Researcher: The target is an HTH luxR-type domain-containing protein from Cytophagales.

Target sequence: MKTLDYSSLMDHKIRRIIRQEEFRLSHIKHFQKLTPREKEIIELVIEGLSNKEIGEMLFISRCTVEQHRKNINRKLSIRNAMQLYSYALAFDLI

Starting nanobody, numbered sequentially along the chain: QVQLQESGGGLVQAGGSLRLSCAASGSTLDNYDIGWYRQAPGKEREQVAGIFTDGSADYADSVKGRFTISRDNDTVYLQMNSLKPEDTAVYYCAARDVSLPRALRRIKYWGQGTQVTVSS

The predicted pose of the binder on its target:
């Protein structure tokens, strides 16, 4: 029989931490392919900056930002922002 | 902490060349990415070129093949060839310290700007 107390709330937080660590361990080989520049770009993407704004921040052209984002997607085997956000959370890019 | 000073601007006829310099004081540029930007009257500031700590460079499409960014110790140069009237703008150099923690790398240090005017 389940009892509701403060340990139940703590259990939810612990499970979330465990899932993030499981994601990190299973995706670390993908993450390790990223360059420092690519990690900077991910941070800015997650904050909601446009490719133009990212280029202005990093002293690169918008076209170069677009190419970096294609390479990031390929290296991480991702197709959408939710998948990118999972990497950012698990590897402390946010 | 780092202060940037541009020089080399001026008036030049279309098809001519200018070489801009961006000199640092207060610190070395070893850990800095450096960018050149320009702003024409009534227009948004735009990226022109960047040079990075790994020695690579990047250019806006509008200047590719005509402009070259380079560095020599604590000075960064922008060689501008085949100048056009649409290159007329105030040119600014900017620097960011890439040795800092991620959040602090967004701080940019700007020069005062140098006017480039290309007449037809």
């Amino acid at each position: 029989m389940k009892t509701l107390d403060y340990s139940s709330l703590m259990d939810h937080k612990i499970r979330r931490i465990i899932r993030q660590e499981e994601f990190r361990l299973s995706h670390i080989k993908h993450f390790q392919k990223l360059t420092p520049r690519e990690k900077e770009i991910i941070e800015l993407v997650i904050e909601g900056l446009s490719n133009k704004e990212i280029g202005e921040m990093l002293f690169i052209s918008r076209c170069t930002v677009e190419q970096h984002r294609k390479n990031i997607n390929r290296k991480l085997s991702i197709r959408n922002a939710m998948q990118l956000y999972s990497y950012a959370l698990a590897f402390d890019l946010i | 902490q780092v202060q940037l000073q541009e020089s080399g601007g001026g008036l030049v006829q279309a098809g001519g060349s200018l070489r801009l310099s961006c000199a640092a004081s207060g610190s070395t540029l070893d850990n800095y990415d450096i960018g050149w930007y320009r702003q024409a009257p009534g227009k948004e500031r735009e990226q022109v070129a960047g040079i990075f700590t790994d020695g690579s460079a990047d250019y806006a499409d509008s200047v590719k093949g005509r402009f070259t960014i380079s560095r020599d110790n604590d000075t960064v140069y922008l060689q501008m060839n085949s100048l056009k009237p649409e290159d007329t703008a105030v040119y600014y150099c900017a620097a960011r310290d890439v040795s800092l923690p991620r959040a602090l790398r967004r701080i940019k240090y700007w020069g005062q700007g140098t006017q480039v005017t290309v007449s037809s």

Modeller: All the structures and binding effects discussed here come from computation, not from measurement.

Researcher: What happens when the nanobody takes p.Gly50Glu and p.Phe52Leu in CDR2, together with p.Ala94Leu in CDR3?

Modeller: Predicted affinity decreases sharply. In the starting binder, Gly50 grazes target Phe59, Ala94 packs against it, and Phe52 lies against target Arg37, Phe59 and Ile60. The variant has no reliable pose. Larger side chains may crowd target Phe59 while an aromatic contact is lost, but no single mutation can be blamed.

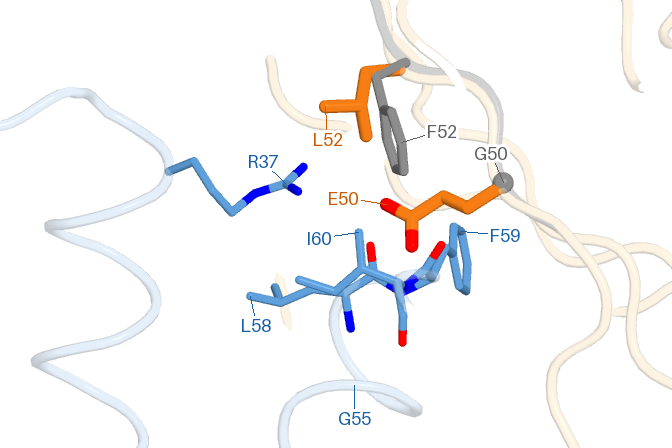
Close-up of p.Phe52Leu and p.Gly50Glu laid onto the earlier pose, with old side chains gray, new ones orange, and target Arg37, Gly55, Leu58, Phe59 and Ile60 blue. Here and below, any dashes link polar atoms that lie close in one sampled model; a bond that most other predictions lack is treated as absent in the text.

Researcher: And p.Gly50Ser alone?

Modeller: It is predicted to impair binding. Ser50 packs against target Phe59 and hydrogen-bonds to its backbone, while binder Arg96 and Arg102 pick up contacts with target Leu58 and Glu40, respectively. However, binder Asp33 leaves target Phe59, and framework Tyr37 loses its packing and backbone hydrogen bond with target Glu56. Even a small side chain here seems to disturb the surrounding fit.

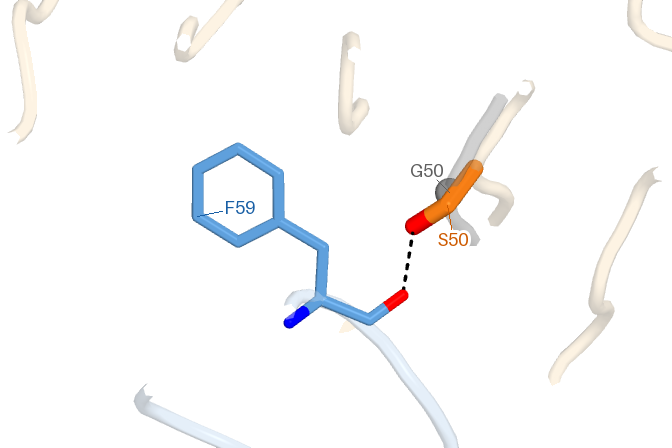
Close-up of p.Gly50Ser with target Phe59.

Researcher: What does p.Asp58Glu do in CDR2?

Modeller: Predicted affinity falls steeply. Binder Asp58 packs against target Ile60 and Thr64, and hydrogen-bonds to the Ser61 backbone and the Ser61 and Thr64 side chains, where a loop enters a helix. Glutamate keeps the charge, yet no dependable pose emerges. Its extra carbon may carry the carboxylate past those partners.

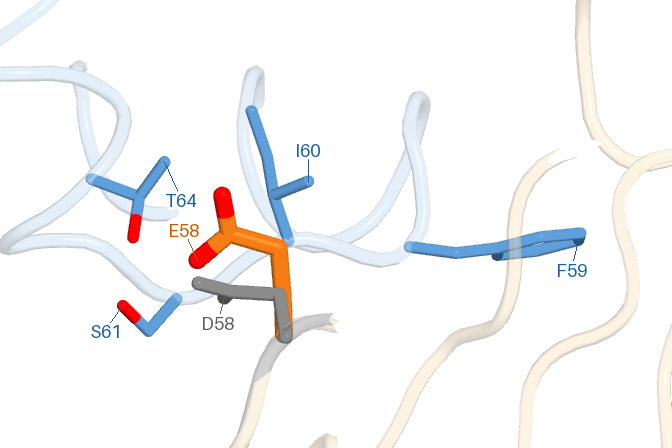
Close-up of p.Asp58Glu laid onto the earlier pose, with target Phe59, Ile60, Ser61 and Thr64.

Researcher: How about the opposite charge, p.Asp58Arg?

Modeller: This is predicted to impair binding severely, and the complex cannot be placed with confidence. Arginine is long and donates hydrogen bonds, so it probably cannot replace a compact acceptor beside target Ser61 and Thr64.

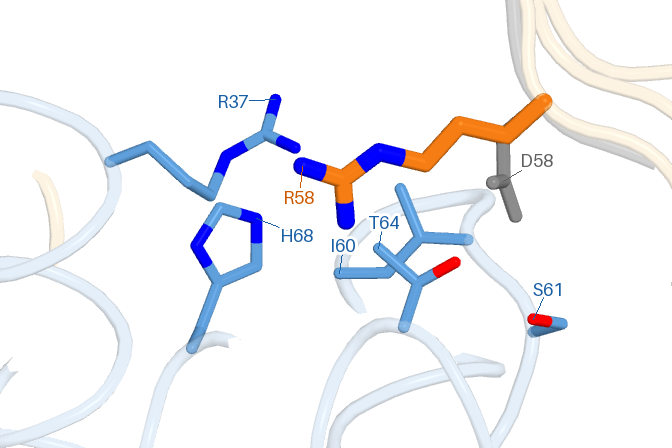
Close-up of p.Asp58Arg laid onto the earlier pose, with target Arg37, Ile60, Ser61, Thr64 and His68.

Researcher: And something small and polar, p.Asp58Ser?

Modeller: Predicted affinity again decreases greatly, with the pose uncertain. Serine can hydrogen-bond, but it lacks aspartate's charge and branched reach. Together, these variants suggest that the site around target Ser61 needs both the carboxylate and its particular length.

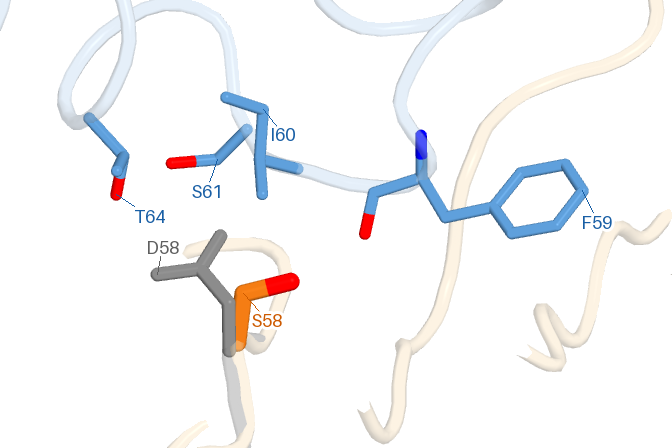
Close-up of p.Asp58Ser laid onto the earlier pose, with target Phe59, Ile60, Ser61 and Thr64.

Researcher: What about p.Ile34Asn and p.Gly35Tyr in CDR1, combined with p.Phe52Trp?

Modeller: Predicted affinity is about the same, although the nanobody sits differently. Binder Ile34 and Gly35 only brush target Phe59 at the start. Now Asn34 has no lasting contact, while Tyr35 and Trp52 each pack against and hydrogen-bond to target Glu40. Trp52 also meets target Pro36 and Arg37, giving up Phe59 and Ile60. The new contacts may simply offset the old, and the starting design stays best.

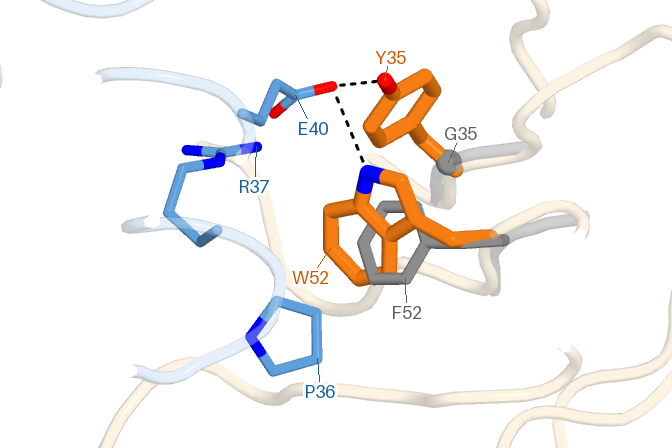
Close-up of p.Phe52Trp and p.Gly35Tyr, with the old binder laid onto the new pose beside target Pro36, Arg37 and Glu40.

Researcher: How does p.Arg102Lys in CDR3 fare?

Modeller: It leaves predicted binding essentially unchanged and is not kept. Lysine preserves arginine's packing and salt bridge with target Glu43. The hydrogen bond to the target Asp92 backbone disappears, as does binder Phe52's contact with target Arg37. Either positive side chain appears adequate here.

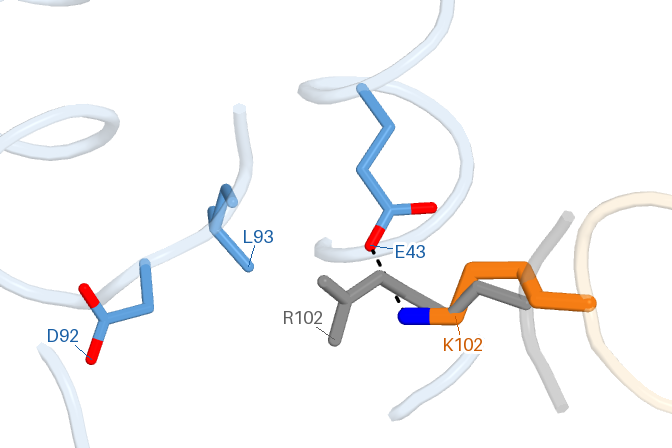
Close-up of p.Arg102Lys with target Glu43, Asp92 and Leu93.

Researcher: Suppose p.Asp58Ser comes with p.Arg102Ala and p.Arg106Ser in CDR3?

Modeller: The combination is predicted to impair binding heavily and has no trustworthy pose. Besides the Asp58 hydrogen bonds, it removes the side chains that pair with target Glu43 and Glu47, including binder Arg106's packing against target Met57. Since p.Asp58Ser alone already brings a large predicted loss, the cost of removing the arginines is unknown.

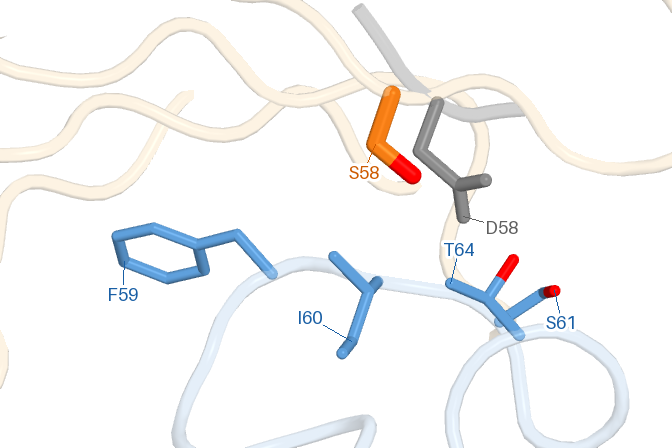
Close-up of p.Asp58Ser with target Phe59, Ile60, Ser61 and Thr64.

Researcher: What comes of p.Thr28Asn and p.Asn31Leu in CDR1, plus p.Ser56Lys in CDR2?

Modeller: There is no appreciable change in predicted affinity. None of these positions holds a persistent target contact before or after, which probably explains the tolerance. Binder Phe52 loses touch with target Arg37, and the mutations are not carried forward.

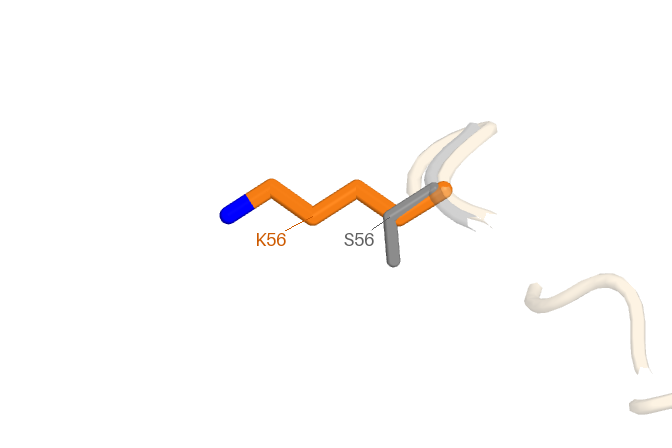
Close-up of p.Ser56Lys, with no target residue near enough to be drawn.

Researcher: And p.Arg96His in CDR3?

Modeller: Predicted affinity decreases drastically. Binder Arg96 both forms a salt bridge with target Glu40 and packs against target Phe59. Histidine is shorter and mostly neutral, so it probably cannot do both jobs, and the variant finds no convincing pose.

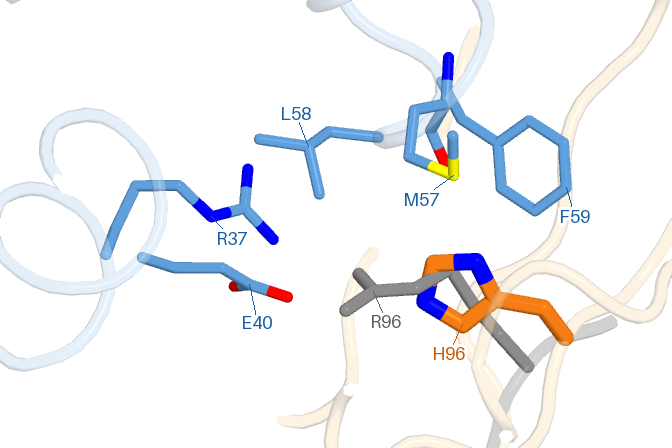
Close-up of p.Arg96His with target Arg37, Glu40, Met57, Leu58 and Phe59.

Researcher: What does p.Arg105Tyr do in the same loop?

Modeller: Predicted binding stays about level. Binder Arg105 only skims target Glu40, whereas tyrosine packs against target Leu44 and Met57 and hydrogen-bonds to Glu47. Binder Phe52 loses its contact with target Arg37. The contacts do not clearly explain why the added packing brings no gain, and arginine stays.

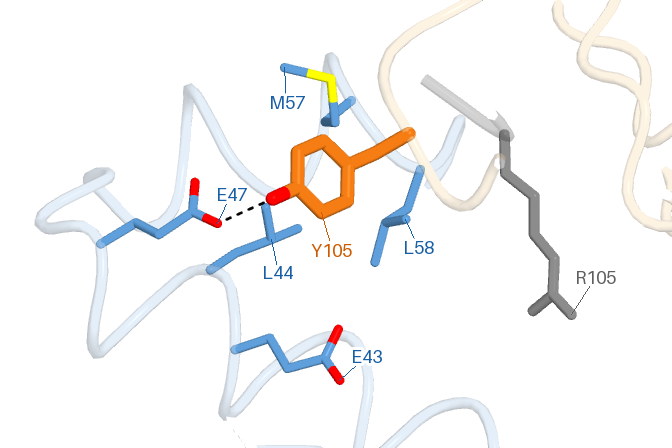
Close-up of p.Arg105Tyr, with the old binder laid onto the new pose beside target Glu43, Leu44, Glu47, Met57 and Leu58.

Researcher: How about p.Gly35Met?

Modeller: It is predicted to impair binding greatly, leaving the pose unresolved. Binder Gly35 lies just beside target Phe59, where methionine may not fit. Tyrosine is tolerated here, but with other mutations and in another pose, so the apparent lack of room applies only to the original arrangement.

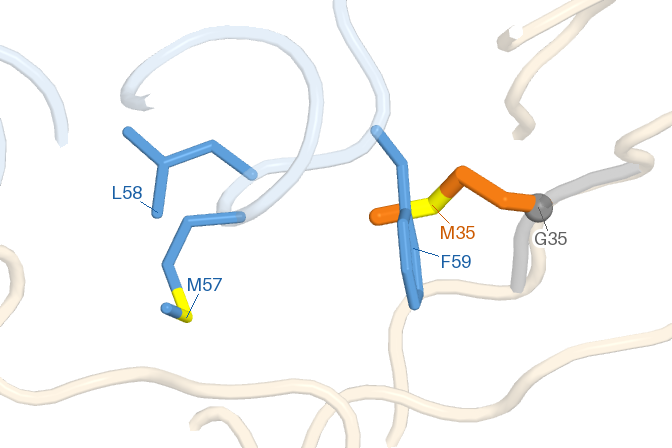
Close-up of p.Gly35Met laid onto the earlier pose, with target Met57, Leu58 and Phe59.

Researcher: What is the effect of p.Lys108His in CDR3?

Modeller: Predicted affinity increases, making this the best design so far. Lysine packs against target Phe59. Histidine keeps that contact, adds packing against target Met57 and hydrogen-bonds to the Met57 backbone. A compact polar ring seems well suited to a spot where nonpolar side chains adjoin an accessible backbone.

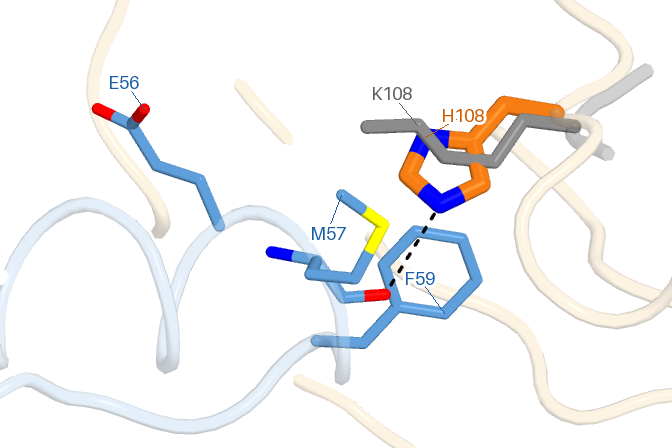
Close-up of p.Lys108His with target Glu56, Met57 and Phe59.

Researcher: With His108 in place, what does p.Pro101Gly in CDR3 do?

Modeller: It is predicted to improve binding and is carried forward. Neither proline nor glycine holds a contact with the target. Compared with the preceding best design, however, binder Arg105 gains a salt bridge with target Glu40, and Arg102 regains its hydrogen bond to the target Asp92 backbone. Glycine's flexibility may let the loop present these arginines better.

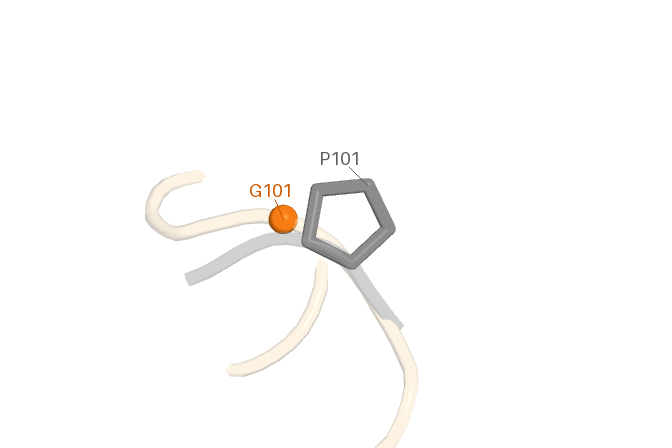
Close-up of p.Pro101Gly, with no target residue near enough to be drawn.

Researcher: What if that design takes p.Tyr59Leu in CDR2, along with p.Arg96Val and p.His108Leu?

Modeller: Predicted affinity decreases by a wide margin, and no credible pose remains. Binder Tyr59 makes only a glancing contact with target Ser61. Valine cannot form Arg96's salt bridge with target Glu40, and leucine cannot supply His108's hydrogen bond to target Met57. The Arg96 loss is a plausible cause, given the histidine variant there, but the effects are not separated.

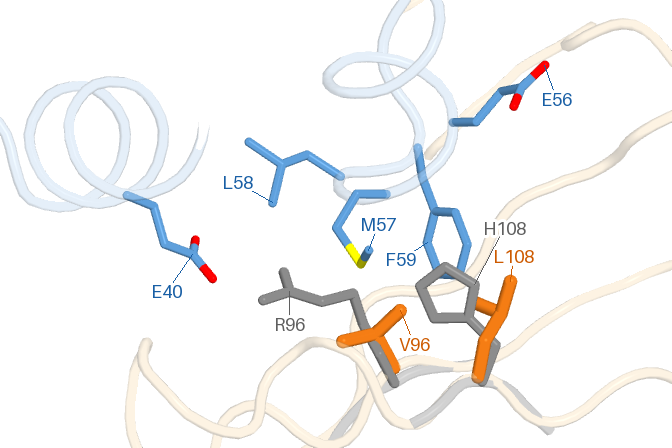
Close-up of p.Arg96Val and p.His108Leu laid onto the earlier pose, with target Glu40, Glu56, Met57, Leu58 and Phe59.

Researcher: And p.Ile107Val in CDR3?

Modeller: Predicted affinity holds steady, so the best design so far stands. Neither side chain engages the target consistently, and trimming a methyl group here appears to matter little.

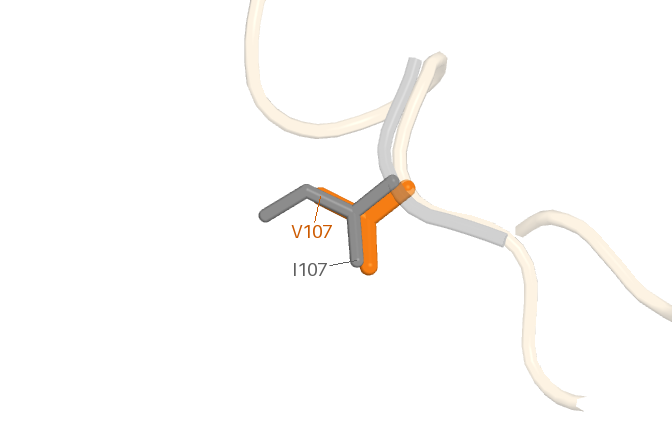
Close-up of p.Ile107Val, with no target residue near enough to be drawn.

Researcher: What about p.Ile107Val together with p.Ala94Val and p.Ala103Arg, all in CDR3?

Modeller: This variant is predicted to improve binding, and all its mutations are kept. Val94 packs against target Phe59, as alanine does, and may fill the space more snugly. Binder positions 103 and 107 have no stable target contact before or after, though Arg103 adds positive charge to a loop facing acidic residues. Val107 alone makes no difference, which points toward the other mutations without distinguishing between them.

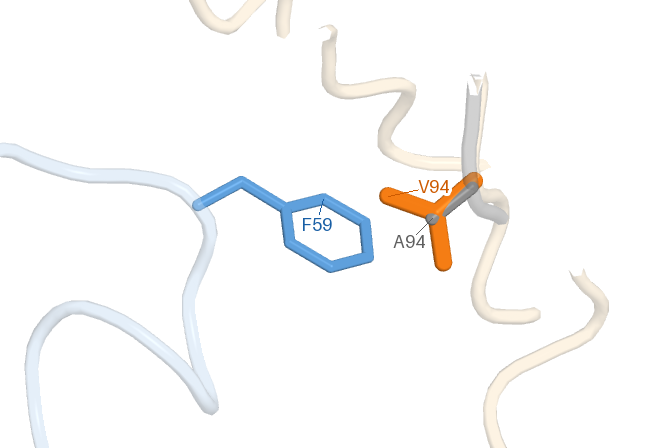
Close-up of p.Ala94Val with target Phe59.

Researcher: How does p.Asp58Leu fare on that background?

Modeller: A large decrease in affinity is predicted, with no well-defined pose. Binder Asp58 still packs against target Ile60 and Thr64 and hydrogen-bonds to Thr64 and the Ser61 backbone. Leucine has a similar branched shape but cannot make those bonds, so shape alone seems insufficient.

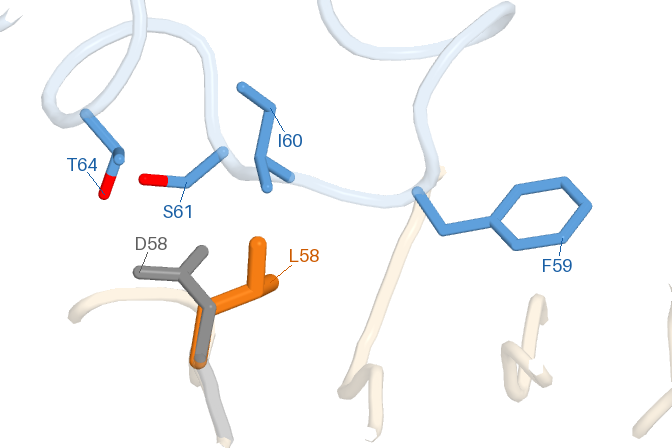
Close-up of p.Asp58Leu laid onto the earlier pose, with target Phe59, Ile60, Ser61 and Thr64.

Researcher: Which design comes out best overall?

Modeller: The one carrying p.Ala94Val, p.Pro101Gly, p.Ala103Arg, p.Ile107Val and p.Lys108His. Its predicted affinity is far higher than that of the start, and its interface is modelled with confidence.

Final sequence: QVQLQESGGGLVQAGGSLRLSCAASGSTLDNYDIGWYRQAPGKEREQVAGIFTDGSADYADSVKGRFTISRDNDTVYLQMNSLKPEDTAVYYCVARDVSLGRRLRRVHYWGQGTQVTVSS

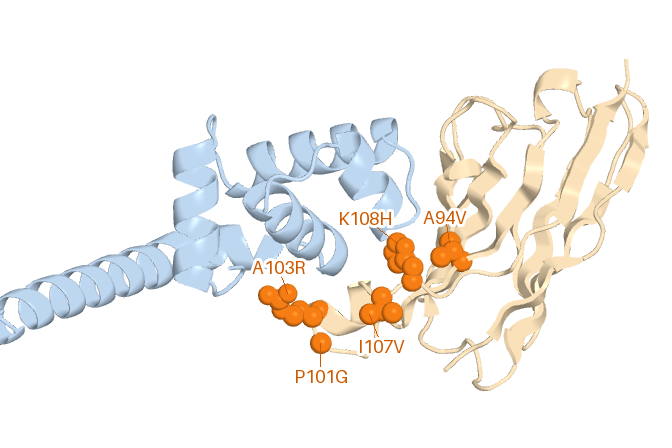
The whole final complex, with the target pale blue, the binder pale orange, and side chains that differ from the start as orange spheres.

Researcher: So what does this target want from a binder?

Modeller: The predictions favor a close fit around target Phe59, supplied by binder Asp33, Tyr37, Gln47, Phe52, Val94, Arg96 and His108. Position 108 benefits from a ring that also hydrogen-bonds to the target Met57 backbone. Beside target Ser61 and Thr64, they favor aspartate at binder position 58 over every alternative tried.

They also favor long, positive side chains facing the target's acidic helix: binder Arg96 and Arg105 at Glu40, arginine or lysine at position 102 for Glu43, and Arg106 at Glu43 and Glu47. Glycine at binder position 101 appears to help arrange them, although tyrosine is tolerated at 105 before that change. The framework contributes too, with binder Glu44 pairing with target Lys52, and Tyr37 and Gln47 bonding to the target backbone.

In this pose, the predictions argue against replacing binder Asp58 or Arg96, and against adding side chains at Gly35 or Gly50. Extra contacts alone are not enough, since the predicted gains appear to come from refining CDR3 while preserving the fit around target Phe59.